Minibinder designs against a DUF429 domain-containing protein from Pseudomonadota

Target sequence: MTTAATPPLRGVDFTSRPTPRKPVTLAEGRLIGDVLRLERLRALPDEAAFAASLREPGPWLGGFDLPFGLPRELVTALGWPATWHDLIAHYRTLDRAEIRATFAAFCNARPAGAKFAHRACDRPAGSSPSMKWVNPPVAFMLHAGVPALLDAGCTLPGFHAGDPTRTALEAYPGLLARELLGARSYKSDDRARQTPERLLARRDLVDALEQGRTRLGLRLKLTVAQHDTLVADASGDRLDAVLCLVQTAWASRQPRHGWPAQVDGVEGWILTA

Starting binder sequence: DDDDDDDFDDDDEDIDNLTSQELKLMNIAAEIMDEKEDSGDGDEAELRAELRKVLKKHAPDLTPDDIEFLIEMFMDRR

Modelled complex:
């Protein structure tokens, strides 16, 4: 991938069991100079549609809102395979009940204040620990999403060399949203909690992205209709996909996609963290 | 200091301080959510009611405020 010819970019708001009413949301965009143009929003209503989207011909570079790795401390404590490929091969064989039981036993054996293991990137990003199995069930997002990326033949830099024209990175829209909004909440899946304050927060967030008021050095370019769609979406799924798209655009201009020099191979790193 | 004023942000820093009872309740909630996985927002009120009923049954010593705190922690998907 070169800075002179940035590939088509993707930002993905992921859910592990998508349905037509709660799909995977895919944002597509193009970066020219420092301006990221949103080209299209797509809804992927089931696992087959998500898998098909990954097999679409490259080039594309995508940021996906799901963990790509587990904490080294957890992996070691469980005696699980120590390399990422073998770890994913093992993890994908477990069902959700086995995962819940295993991770709960790990947590129960640990003292208060340290119940969960965290990846090195999780706390700096303000992300859930990637082993968390309740909403957001990021452990199950990893369990569904990483095998789908591997089976589609994608390259996962730092983890897996697949098709270099179809490259997937770990994004986290909450990191960028928190940098712009602080503690203000901007979304809810619960209609009773879809408040005017959250609407204003989404408007402020979108306006900040359009004005380039992030540390990422990019401006988001939207039509009026796109702006209004992002602000009106009270669940925030479309806006989250766009936030992932912005993180991906930033990563496309960074050496090693912005990973620090020392990253544990089973953990990976979250874009912009 | 009311429950309605104690919104959880998407920040999960407090999960490391869960008690063993709260972790058990979290697992019970996770099983219910996994079994009741539906599309659509229309089922959320029913899910909350079932969680409330089951949490009260498994933890009768918790106040209604504690129960609502746990439900909010388990249900919020920011």

Every structure and outcome here came from computational prediction, not from laboratory measurement.

The first design carried Asp12→Asn + Glu31→Arg. Binder Asp12, in a loop, had no stable contact, and Glu31, in helix 2, grazed target Arg100. The pair likely left binding neither tighter nor looser than in the starting sequence, which remained the parent. Asn12 brushed target residues 126–128 and Arg31 lay against Arg100, contacts that apparently added little.

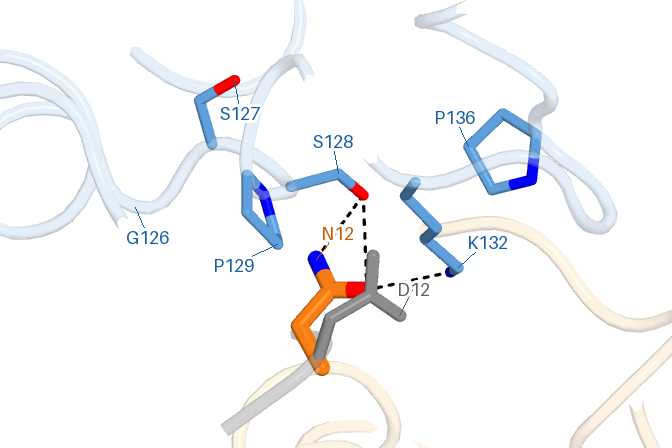
Asp12→Asn near target Gly126, Ser127 and Ser128, with the old side chain gray, the new one orange and target residues blue. Dashes in these pictures mark polar contacts in a single prediction; the text counts only contacts that most of the models share.

Leu23→Ile + Ala30→Ser changed helix 2, where Leu23 rested on target Cys107, Asn108, Lys115 and Phe116, and Ala30 skimmed Arg100, Trp133 and Val134. Predicted binding improved greatly, and this became the parent sequence. Ile23 reached target Ala104 and Trp133 while keeping Cys107 and Asn108, and Ser30 hydrogen-bonded to Arg100. A better-fitting branched side chain, the added hydroxyl or both may have been responsible.

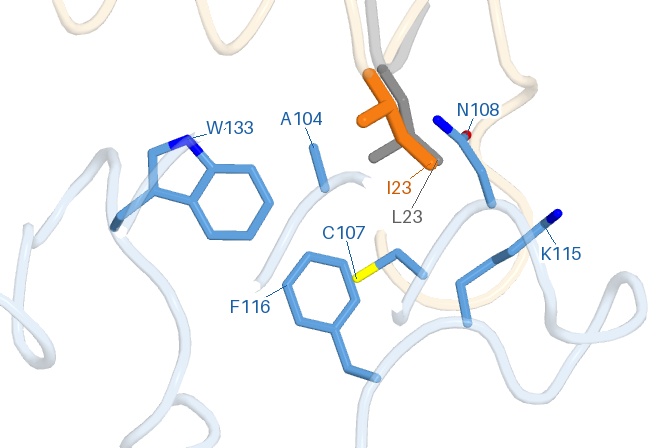
Leu23→Ile among target Ala104, Cys107, Asn108, Phe116 and Trp133.

Ser30→Val + Glu44→Tyr replaced that serine and a helix 3 glutamate lying against target Asp190, near Asp189. This design matched the parent sequence in modelled binding and was not kept. The binder shifted, with Val30 against target Arg100, Trp133 and Val134, and Tyr44 against both aspartates. New nonpolar contact may have offset the lost hydrogen bond.

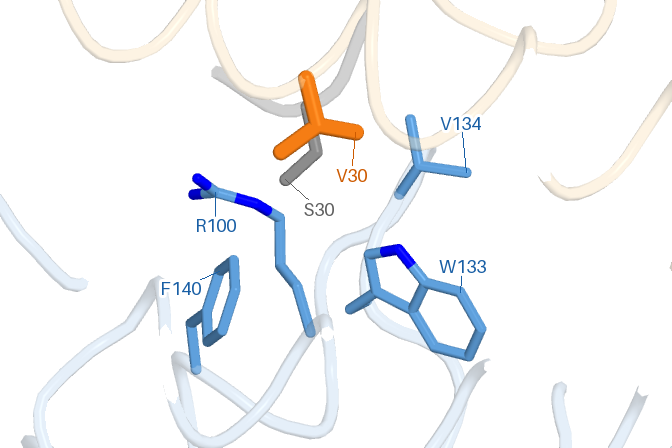
Ser30→Val beside target Arg100, Trp133 and Val134.

Ile23→Asp altered the side chain nestled among target Ala104, Cys107, Asn108 and Trp133. It was a large downgrade to predicted binding and was discarded. The binder could no longer be placed reliably, probably because burying a carboxylate in this largely nonpolar site would strip its water without adequate compensation.

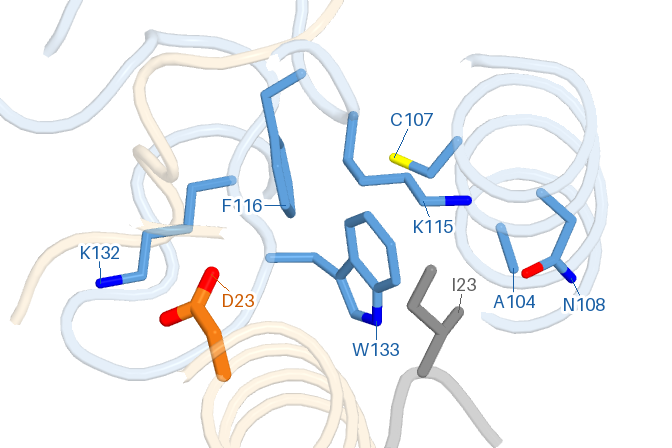
Ile23→Asp laid onto the parent's pose, near target Ala104, Cys107, Asn108 and Trp133.

Ile23→Tyr + Arg78→Val changed the same isoleucine and the binder's terminal arginine, which lightly touched target residues 183–185 and Lys187. The computed effect was strongly detrimental, and the parent sequence stayed. Tyr23 met target Cys107, Lys115, Phe116 and Trp133, while Val78 grazed Asp189. The binder moved, and its Asp16 lost hydrogen bonds to target Ala114, Lys115 and His118. The ring may have been too bulky, although it was not tested alone.

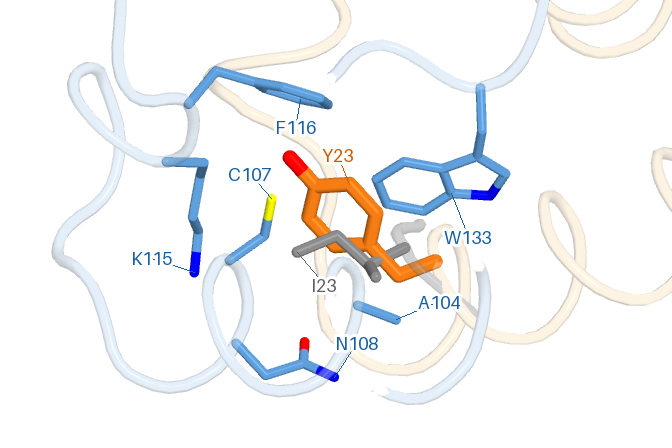
Ile23→Tyr among target Cys107, Lys115, Phe116 and Trp133.

Asn27→Val replaced a helix 2 residue that lay against target Arg100 and Trp133 and hydrogen-bonded to the latter. It likely made a tighter binder and was carried forward. Val27 kept both neighbours without that bond, while binder Met26 gained contact with target Lys132 and a backbone hydrogen bond to Trp133. A small nonpolar group probably suited the tryptophan ring and the arginine's aliphatic stem better than an amide did.

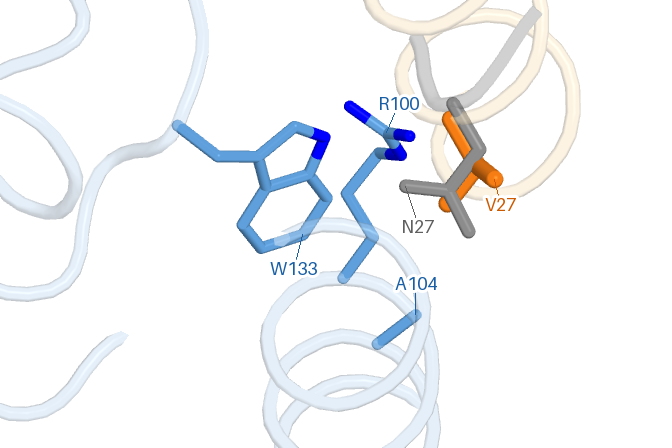
Asn27→Val beside target Arg100, Ala104 and Trp133.

Ser20→Arg changed a helix 2 serine that hydrogen-bonded to target Asn108. Predicted binding held steady, and the serine was retained. Arg20 leaned on Asn108 without the bond, suggesting that either kind of contact served.

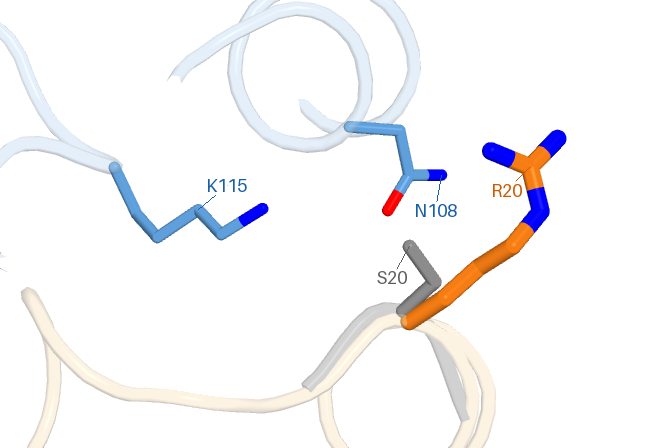
Ser20→Arg near target Asn108 and Lys115.

In Glu44→His + Asp76→Tyr, the original glutamate lay against target Asp190, and the aspartate, in helix 4, skimmed Asn135 and Arg193. This design outperformed the parent sequence in modelled binding and succeeded it. His44 contacted target Asp189 and Asp190, while Tyr76 hydrogen-bonded to Asp190 and rested against it and Arg193. Removing negative charge near the target aspartates and adding an aromatic ring may both have helped, but their contributions were not separated.

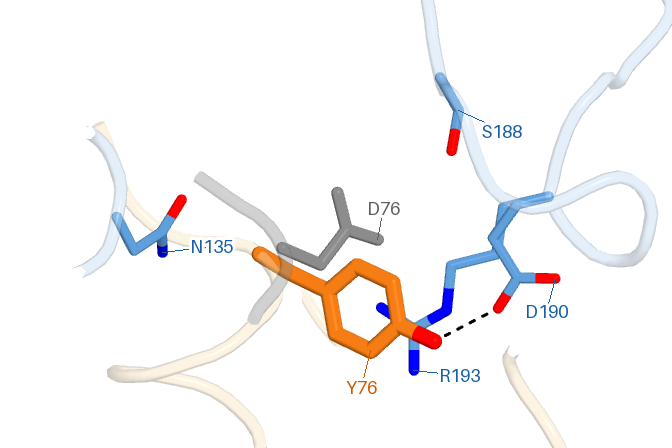
Asp76→Tyr near target Asn135, Asp190 and Arg193.

Ile15→Leu + Met73→Phe involved a loop residue seated on target Phe116, Pro129 and Lys132, and a helix 4 residue whose backbone hydrogen-bonded to Asn135. The pair was neutral for predicted binding and was set aside. Both positions kept their contacts, probably because leucine offered similar nonpolar bulk and a backbone bond needed no particular side chain.

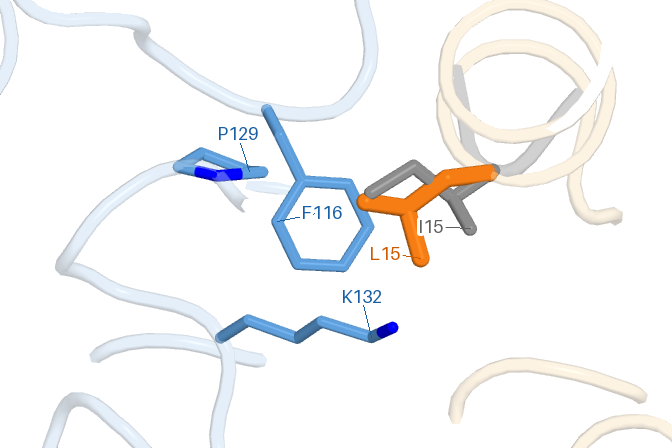
Ile15→Leu against target Phe116, Pro129 and Lys132.

Glu37→Gln neutralized a helix 2 residue that formed salt bridges with target Arg17 and Arg96. The computed effect on binding was inconsequential, and the parent sequence stood. The binder shifted, and Gln37 stayed against Arg17, hydrogen-bonding to its backbone. That bond may have compensated for the lost charge pairing.

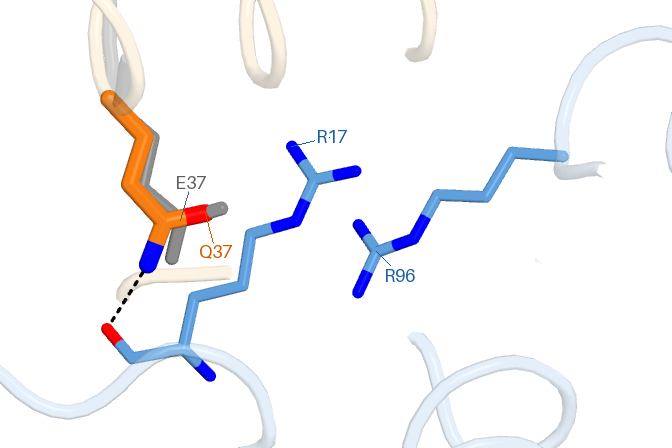
Glu37→Gln near target Arg17 and Arg96.

Asp16→Gln + Arg77→His changed two loop residues. Binder Asp16 hydrogen-bonded to the backbone of target residues 113–116 and to His118, and paired with Arg123, whereas Arg77 just reached Asn135. Binding was likely neither tighter nor looser, and neither replacement was adopted. Gln16 lost the salt bridge but preserved most hydrogen bonds, and His77 remained peripheral. The bonding network seemed to matter more than the charge.

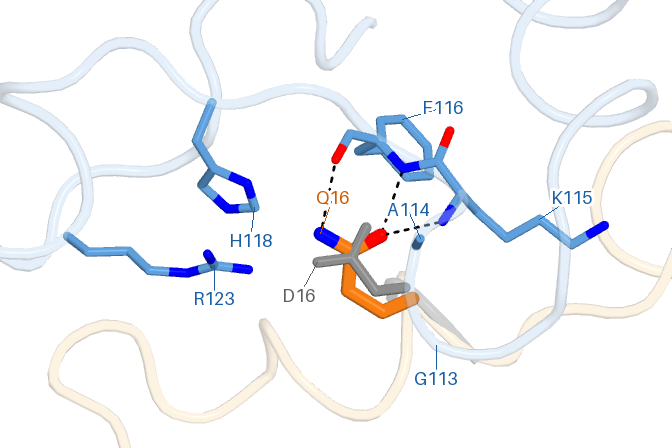
Asp16→Gln beside target Gly113, Ala114, Lys115, Phe116, His118 and Arg123.

Ile23→Met + Phe74→Val replaced the isoleucine, by then against target Ala104, Cys107, Lys115 and Trp133, and a helix 4 ring resting on Val134. Predicted binding deteriorated sharply, so the parent sequence stayed. Met23 touched target Cys107, Asn108 and Trp133, while Val74 lost Val134 and made a backbone hydrogen bond to Asn135. The binder moved, and its Asp16 lost two backbone bonds. Either the longer, flexible methionine or the missing ring could have unseated it.

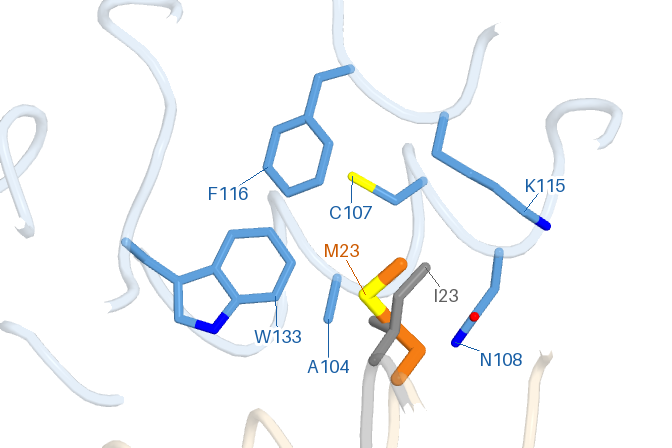
Ile23→Met among target Ala104, Cys107, Asn108 and Trp133.

Asp38→Glu lengthened a helix 2 side chain paired with target Arg17. The design matched the parent sequence in modelled binding and was not kept. Glu38 formed the same salt bridge, the flexible arginine presumably accommodating either length.

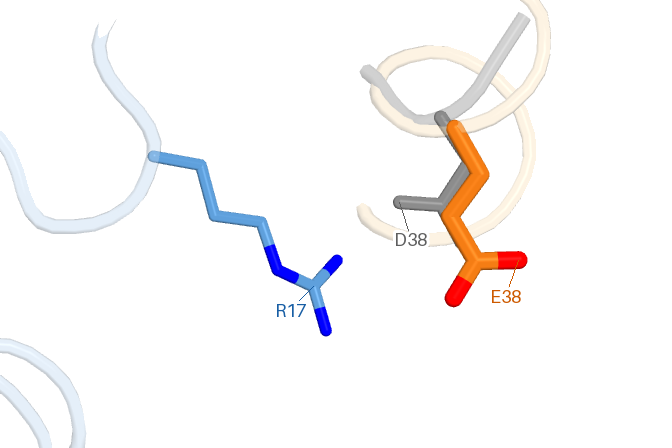
Asp38→Glu beside target Arg17.

Ile15→Leu + Lys56→Arg revisited the isoleucine on target Phe116, Pro129 and Lys132, along with a helix 3 lysine that had no lasting target contact. The pair was neutral for predicted binding and was dropped. Leu15 again kept all three neighbours and Arg56 stayed unengaged, as might be expected of conservative replacements.

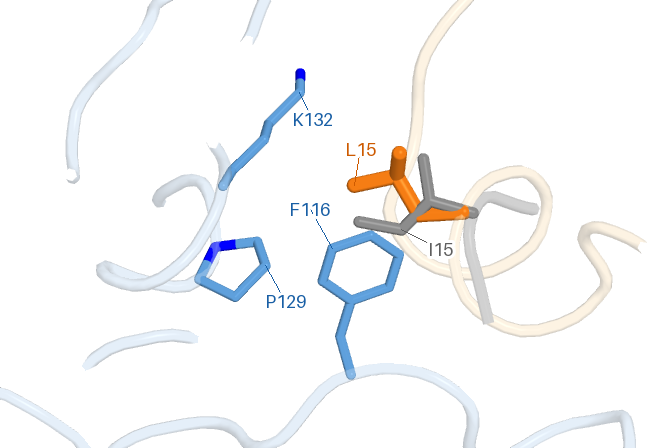
Ile15→Leu at target Phe116, Pro129 and Lys132.

Met33→Gln + Ile67→Val changed a helix 2 methionine lying on target Val134 and a helix 4 isoleucine with no persistent target contact. The computed effect on binding was detrimental, and the parent sequence stood. Gln33 only grazed Val134, and Val67 still made no stable contact. The amide probably covered the target valine less well, although the smaller residue at 67 might also have disturbed the binder's own packing.

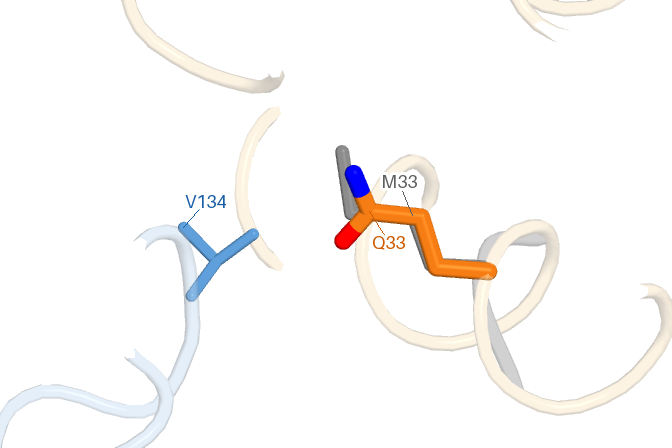
Met33→Gln beside target Val134.

Glu37→Asp + Phe74→Tyr altered the glutamate bridging target Arg17 and Arg96 and the ring on Val134. The pair likely made a looser binder and was not adopted. Asp37 held no stable contact, while Tyr74 stayed on Val134. The binder shifted, and its Asp38 lost target Arg17 as its Asp34 gained it. Since glutamine had been tolerated at 37, lost reach was a more plausible cause than charge, but the tyrosine hydroxyl could also have contributed.

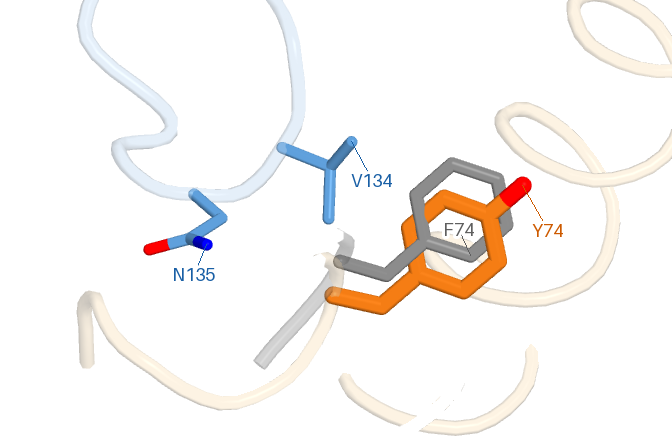
Phe74→Tyr near target Val134 and Asn135.

The best design carried Leu23→Ile + Asn27→Val + Ala30→Ser + Glu44→His + Asp76→Tyr. It had a confidently modelled interface and was predicted to bind far better than the start.

Final binder sequence: DDDDDDDFDDDDEDIDNLTSQEIKLMVIASEIMDEKEDSGDGDHAELRAELRKVLKKHAPDLTPDDIEFLIEMFMYRR

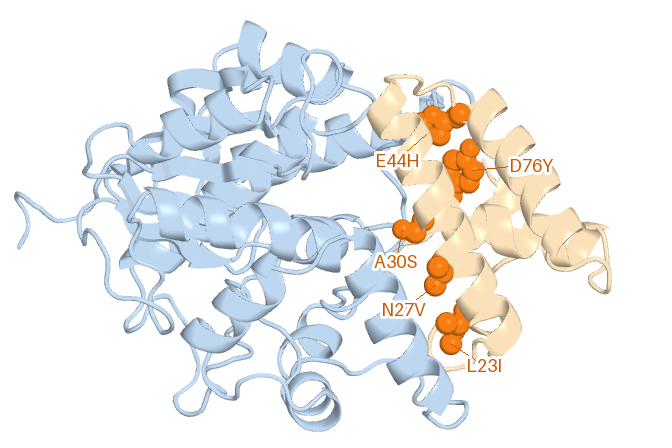
The whole final complex, with the target pale blue, the binder pale orange and side chains that differ from the start as orange spheres.

The predictions favored a nonpolar binder face over target Ala104, Cys107, Phe116, Trp133 and Val134, formed by Ile23, Met26, Val27, Met33 and Phe74, with isoleucine or leucine at 15. Around it they favored a hydrogen-bonding side chain at binder position 16 for target residues 113–118, and Ser30 against target Arg100, though valine was tolerated in one pairing. Binder Asp34, Glu37 and Asp38 faced the target's arginines at 17, 96 and 100, with glutamine acceptable at 37 and glutamate at 38. Near target Asp189, Asp190 and Arg193, His44 and Tyr76 together were preferred to two acids.

The clearest thing to avoid was aspartate at binder position 23. On the weaker evidence of paired replacements, the predictions also disfavored tyrosine or methionine there, glutamine at 33, a shorter side chain at 37, and valine or tyrosine in place of Phe74.